Target, an outer membrane beta-barrel domain-containing protein from a Pseudomonadota bacterium: MRVIGLFTLSIFVSTLAYAQADSDSDSDTNSETESQAHELRTKTGKIIRPVEETFVREGSSEHKRDDLSGEILLDALGFSPYATTGLYAGYYVDPNQVFTLRLNKSEVADDDLKVQTLSVGWKSFWANSFFTHIGASARRFDWNWKVSRYDVSTGNYLTPEHLTSEYYTLTADFAIGNQWQLGNFTIGTEWVGITVPISTLGDDSVSGATAQTFSYDLNSARDDVTLSKRAQLIALRFYLGFAF

Starting binder: DEYEEFLREILEAIRKAFEIVMEFAEENDVDEEYAGMLFPVATFVLLSKKFGGSGGPGIIDFLLAALKGSDDKEVKEFLKLLKELLEKLKEFE

Structure prediction before any mutation:
Amino acid sequence: MRVIGLFTLSIFVSTLAYAQADSDSDSDTNSETESQAHELRTKTGKIIRPVEETFVREGSSEHKRDDLSGEILLDALGFSPYATTGLYAGYYVDPNQVFTLRLNKSEVADDDLKVQTLSVGWKSFWANSFFTHIGASARRFDWNWKVSRYDVSTGNYLTPEHLTSEYYTLTADFAIGNQWQLGNFTIGTEWVGITVPISTLGDDSVSGATAQTFSYDLNSARDDVTLSKRAQLIALRFYLGFAF
Amino acid sequence: DEYEEFLREILEAIRKAFEIVMEFAEENDVDEEYAGMLFPVATFVLLSKKFGGSGGPGIIDFLLAALKGSDDKEVKEFLKLLKELLEKLKEFE
């Protein structure tokens, strides 16, 4: 198994392709040859056929998007090192093309890290619910590592010292997911995505070290900063809210 | 190594959620649209059980509260199905 993200994408694509192929088969099938061709497509004698009026069902999320102008969503990133909750707004340019804006914040690692993220993006729907989302983010990292100090001459621990670092990263973002309409409520998820830092702004050095600071603590802080500037996999971002 | 095991657990939860939701949808004659919406919720519930986290239960409770406040017929139908799925999910580790 080379890349688990590709495996997940393959599962989602296969599911969507199955739905698309079923629709395409209905399109290729003349409506007058209806039952026989349709029955062969159902696997165990159960006939499950969406309403065959157009390529878009009346109760589908795709159909409901025809009337939407925007969305305001609560955004929860379930399993990621740096992001958890925020606001997610969308402007529908058309039913399948959405300009997006996100504002997120998180706290990680015993309150040592605060991250604030502003994101802009473009969400494109390719089927009833499947979308791709590309974008760019500005992330503000605000580190505050609490570290112990030891005075060898007295044999006493000193007042803990704070190492700090504050900087911004600019990222390119990509995700895939599904989003549905339930009346005016929107429910959705980004199953998998990647955030690729492309630039660092500001001074990302670690401040606050003294002659008594342990080298391990300083190096660990520097490693944290270095890791924050590498590509990150984002799994399962869940959101819900109101569309209008 | 540890990273690989983490990703395996995530993918397994996704696969299990898909199986549970598809079985649930067939048994209850659930509309395709509703089954699609139930999938990410089931995935999130299963992952929250494996990895803990204070946010998991709270988000589902918020979803339930938001849906309970609606008079929309589709929302009420979905809420009923969601509650049944959540009960079914309690049977899984």

All structures and binding effects described here are computed, not measured.

## Variant 1: I14S and E33S

Serine replaces binder Ile14, which grazes target Phe12, and binder Glu33, which forms a salt bridge with target Arg57 and hydrogen bonds with Ser61 and Asn128. The pair is predicted to destabilize the complex greatly and is discarded. No reliable binding pose emerges. Loss of the glutamate's polar network is a plausible cause, although I14S may contribute.

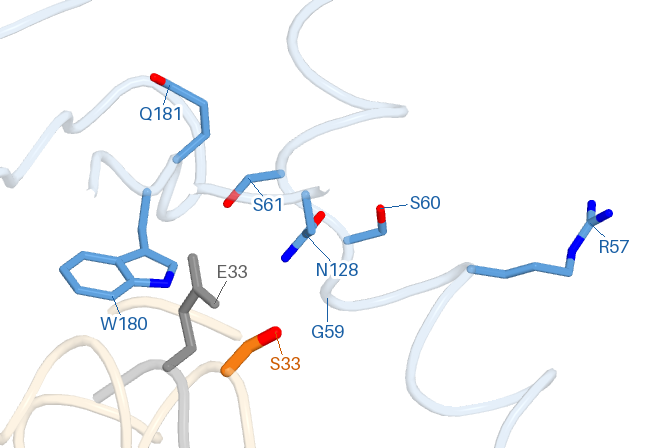
E33S near target Arg57, Ser61, Asn128 and Trp180, with the old side chain gray, the new one orange and target residues blue. These views use one predicted model apiece and draw its polar contacts as dashes; the description keeps to bonds found in a majority of the models.

## Variant 2: T43I

Binder Thr43, in helix 2, lies against target Trp191 and Leu236. The mutation is predicted to be neutral, so the starting design remains the running best. Isoleucine retains Trp191 but loses Leu236, suggesting that extra hydrophobicity alone offers little here.

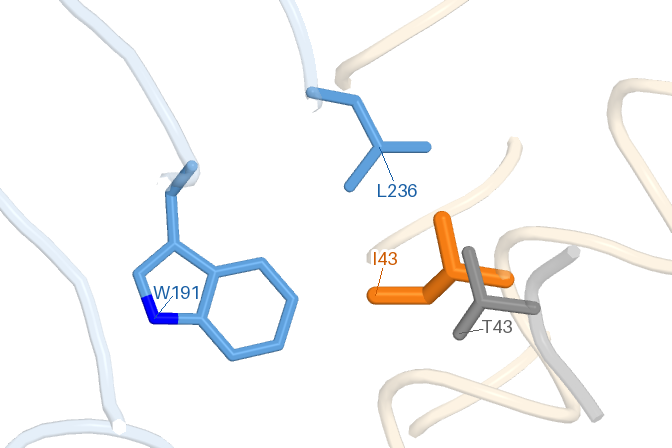
T43I beside target Trp191 and Leu236.

## Variant 3: E32P and M37L

In binder helix 2, Glu32 has no consistent target contact, while Met37 rests on target Trp180 and Leu182. Predicted binding is weaker, and neither mutation is kept. The complex is too uncertain to assign new contacts. Proline may disturb the local backbone, or branched leucine may fit less well than flexible methionine.

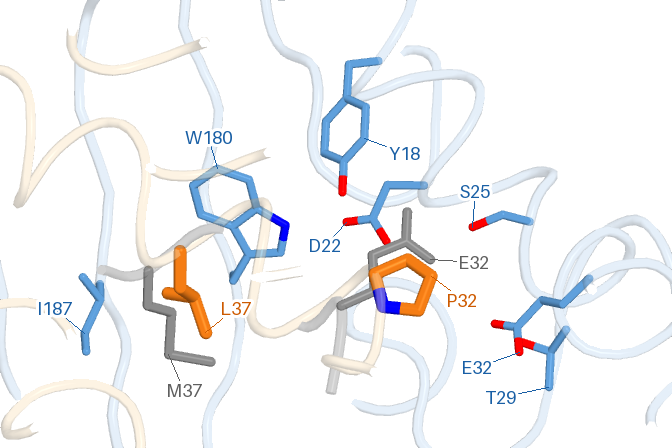
E32P and M37L, with target residues including Asp22, Trp180 and Ile187.

## Variant 4: A66L

Binder Ala66, in helix 3, only just reaches target Phe185. With leucine, the modelled interface improves, and this variant becomes the running best. Leu66 packs against target Phe185 and Phe242, probably covering aromatic surface that a methyl group leaves exposed.

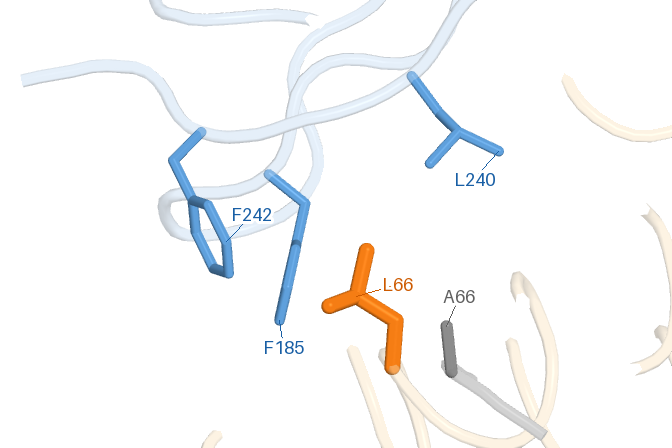
A66L among target Phe185, Leu240 and Phe242.

## Variant 5: I59V

Binder Ile59, in helix 3, contacts target Ala76 and Phe238. Predicted binding is essentially unchanged, and isoleucine stays. Valine reaches the same partners, so the extra carbon appears dispensable.

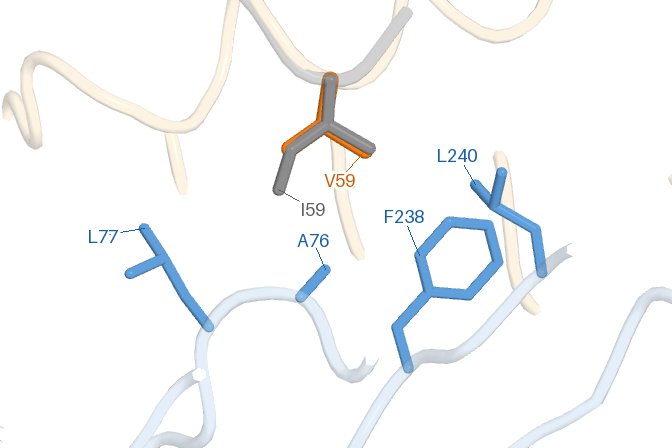
I59V with target Ala76, Leu77, Phe238 and Leu240.

## Variant 6: I10Y

Binder Ile10, in helix 1, sits against target Ala235. The mutation is predicted to stabilize the complex greatly and joins A66L in the running best. Tyr10 packs against target Ala235 and Leu236 and hydrogen-bonds to the backbone of Trp191 and Leu236. A ring for packing and a hydroxyl for anchoring likely outweigh the lost contact between binder Leu7 and target Leu233.

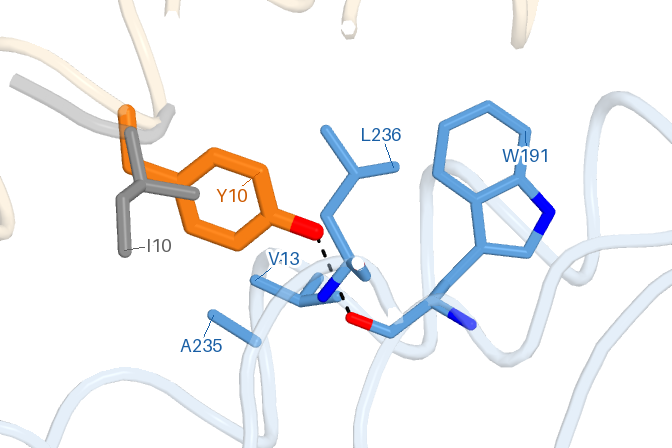
I10Y near target Trp191, Ala235 and Leu236.

## Variant 7: L67F

Binder Leu67, in helix 3, touches target Phe185. The mutation is predicted to be deleterious and is dropped. Phenylalanine keeps that contact, but the binder shifts and its Ile59 loses target Ala76, Phe238 and Leu240. The bulkier ring may unseat the helix, a cost that new contacts elsewhere apparently do not repay.

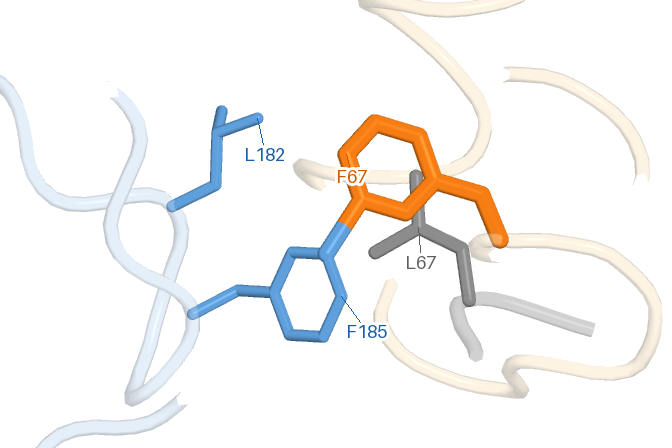
L67F beside target Leu182 and Phe185.

## Variant 8: M37V and F39N

In binder helix 2, Met37 contacts target Trp180 and Leu182, and Phe39 lies on target Trp191. The modelled interface deteriorates, leaving the running best unchanged. Val37 keeps Trp180 and exchanges Leu182 for target Ile187, while Asn39 scarcely reaches Trp191. Reduced hydrophobic coverage is a likely cause, but the two effects cannot be separated.

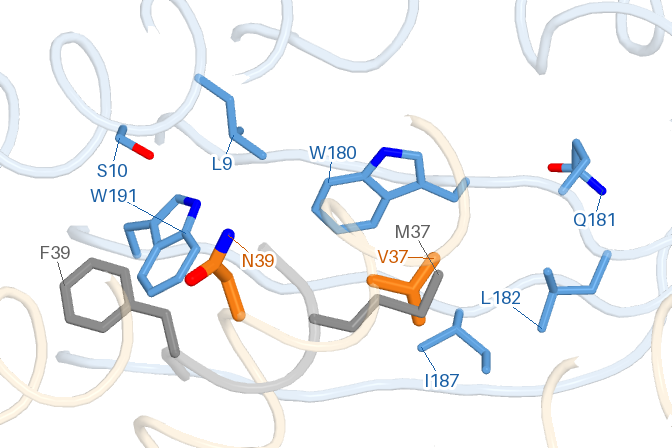
M37V and F39N with target Trp180, Leu182, Ile187 and Trp191.

## Variant 9: P40S and F44L

Within binder helix 2, Pro40 touches target Trp180, Thr189 and Trp191, and Phe44 touches target Leu236. Predicted binding is stronger, and both mutations enter the running best. Ser40 hydrogen-bonds to Thr189 while staying against both tryptophans, and Leu44 meets target Leu77 and Phe238. The new bond, a more regular helix without proline, or the leucine's fit could each contribute.

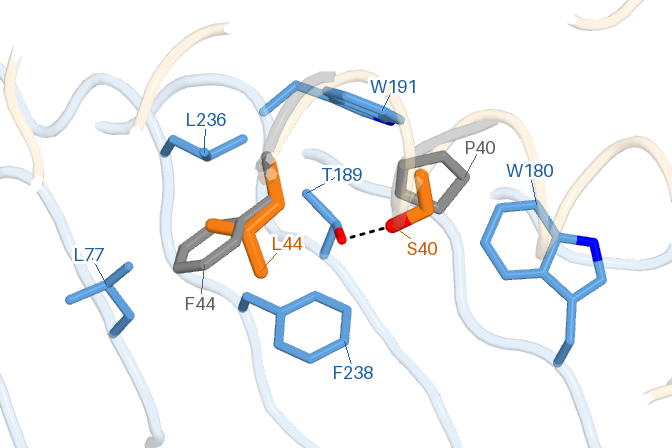
P40S and F44L near target Leu77, Thr189, Trp191 and Phe238, with the old binder overlaid on the new pose.

## Variant 10: E33S

Binder Glu33 hydrogen-bonds to target Ser61 and Asn128 and also contacts Ser60 and Trp180. The variant is less likely to bind, by the model, and is set aside. Ser33 loses the hydrogen bonds and merely brushes Asn128 and Trp180. Tested alone, this mutation suggests that the site needs a carboxylate's reach and hydrogen-bonding capacity.

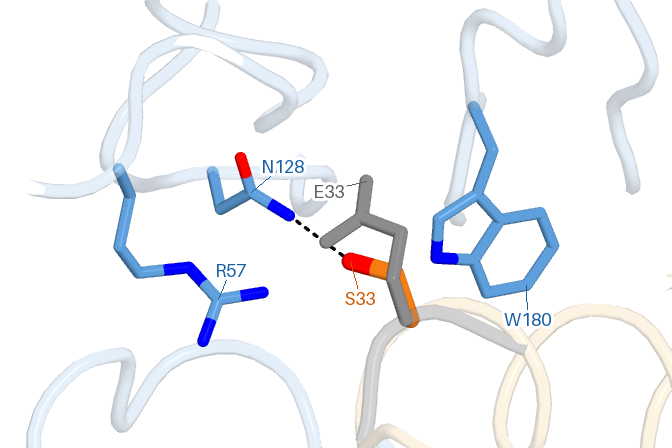
E33S near target Arg57, Asn128 and Trp180, with the old binder overlaid on the new pose.

## Variant 11: E32D

Binder Glu32 has no lasting contact with the target. Shortening it is predicted to be neutral, and the mutation is not adopted. Asp32 touches target Asp22, where repulsion between like charges may cancel any packing benefit.

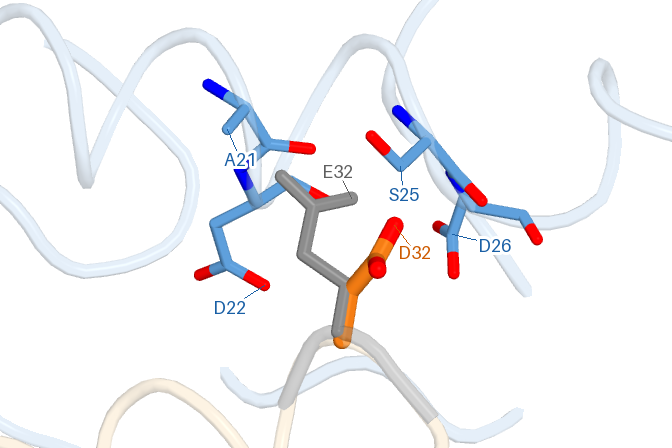
E32D near target Asp22, Ser25 and Asp26, with the old binder overlaid on the new pose.

## Variant 12: E33D and I59T

Binder Glu33 hydrogen-bonds to target Ser61 and Asn128, while binder Ile59 rests on target Ala76 and Phe238. Together the mutations are predicted to be beneficial, and both are carried forward. Asp33 preserves the hydrogen bonds and gains a salt bridge with target Arg57, whereas Thr59 retains only Phe238. The shorter acid may suit the polar site better, although neither mutation is tested alone.

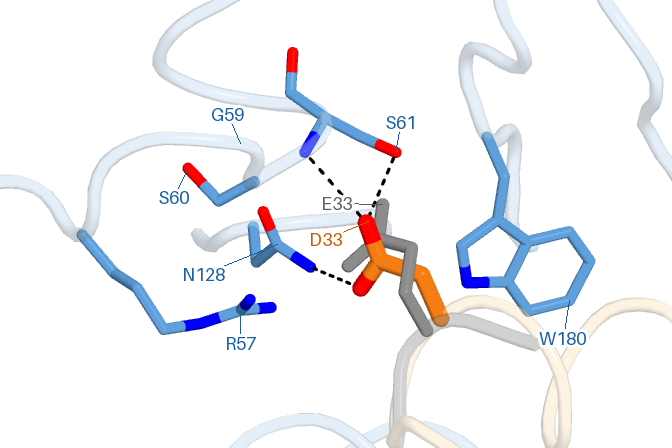
E33D near target Arg57, Ser61, Asn128 and Trp180, with the old binder overlaid on the new pose.

## Variant 13: F78K

Binder Phe78, in helix 4, lies against target Leu182. Lysine is predicted to destabilize the complex, so phenylalanine stays. Lys78 still touches Leu182 but sits near target Lys64, and binder Asp31 and Asp33 lose their salt bridges with target Arg57. Charge repulsion and poorer hydrophobic packing plausibly displace the binder.

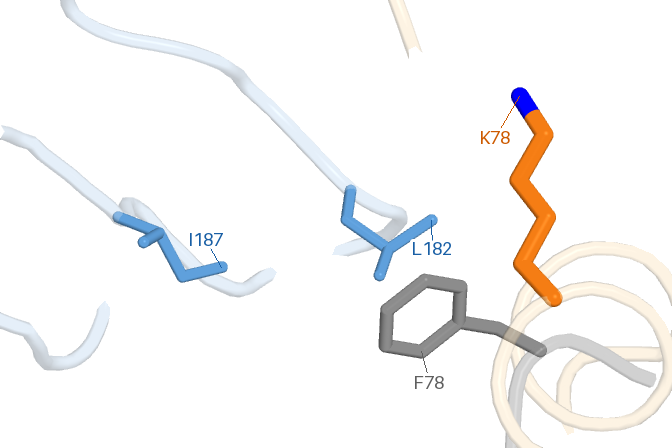
F78K beside target Leu182 and Ile187.

## Variant 14: G36Y and F39W

In binder helix 2, Gly36 skims target Trp180, and Phe39 contacts target Trp191. Predicted binding is much weaker, and the pair is rejected. The new rings meet the same tryptophans, but binder Phe6, Tyr34 and Met37 lose target Phe79, Leu182 and Ile187, respectively. Added bulk at either position may prevent close packing elsewhere.

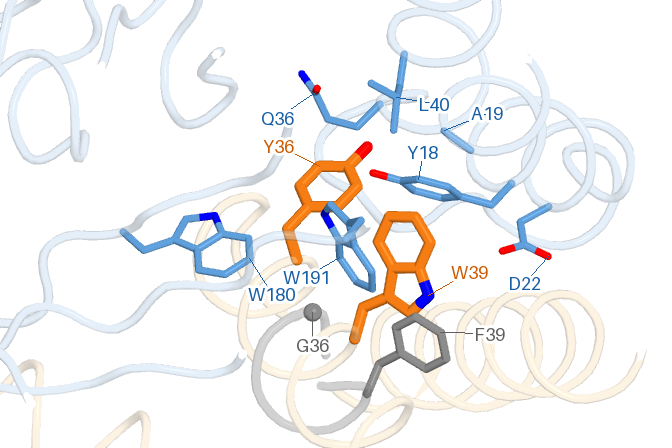
G36Y and F39W, with target residues including Trp180 and Trp191.

## Variant 15: F18Y and E32D

Binder Phe18, in helix 1, lacks a stable target contact, and binder Glu32 now grazes target Arg57. The modelled interface is about as good as before, and the running best stands. Tyr18 reaches target Leu40, while Asp32 brushes target Arg41 and Arg57. These contacts appear to add little.

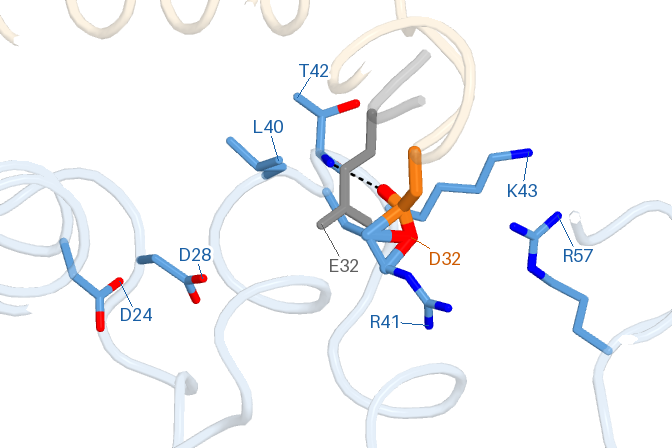
E32D near target Leu40, Arg41 and Arg57.

## Variant 16: E32D and G55M

Binder Glu32 lightly touches target Arg57, and binder Gly55, in helix 3, just reaches target Leu77. The pair is predicted to be neutral and is not retained. Asp32 has no persistent partner, while Met55 packs against Leu77. The contacts do not explain why this added packing brings no gain.

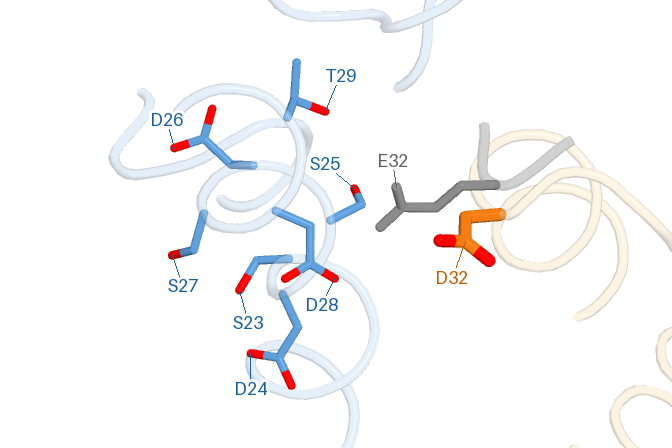
E32D beside the target segment from Ser23 to Thr29.

## Overall best design

The best design is variant 12: DEYEEFLREYLEAIRKAFEIVMEFAEENDVDEDYAGMLFSVATLVLLSKKFGGSGGPGTIDFLLALLKGSDDKEVKEFLKLLKELLEKLKEFE

It carries I10Y, E33D, P40S, F44L, I59T and A66L, and its predicted binding is much stronger than that of the starting design.

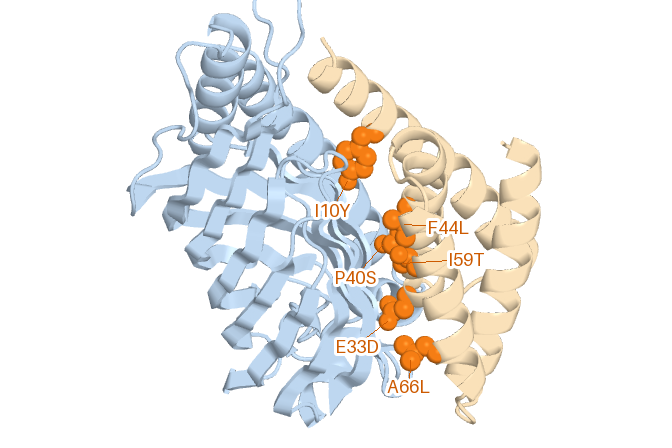
The final complex, with the target pale blue, the binder pale orange and the mutated side chains as orange spheres.

## What the target wants from a binder

The predictions favor broad hydrophobic coverage of the target's strands. In binder helix 2, Met37 covers target Trp180 and Leu182, Phe39 covers Trp191, and Leu44 meets Leu77, Leu236 and Phe238. Leucine at binder position 66 reaches target Phe185 and Phe242, supported by binder Leu67 on Phe185 and binder Phe78 on Leu182.

They also favor well-placed polar groups: tyrosine at binder position 10 to bond with the target backbone, and an acid at 33 for target Arg57, Ser61 and Asn128. Serine at 40, bonded to target Thr189, is favored together with leucine at 44. Binder positions 43 and 59 tolerate the other beta-branched residues tried, and either acid serves at 32.

The predictions disfavor serine at binder position 33, phenylalanine at 67 and lysine at 78. Paired changes that replace binder Met37 or Phe39 also weaken predicted binding, especially when positions 36 and 39 are enlarged together.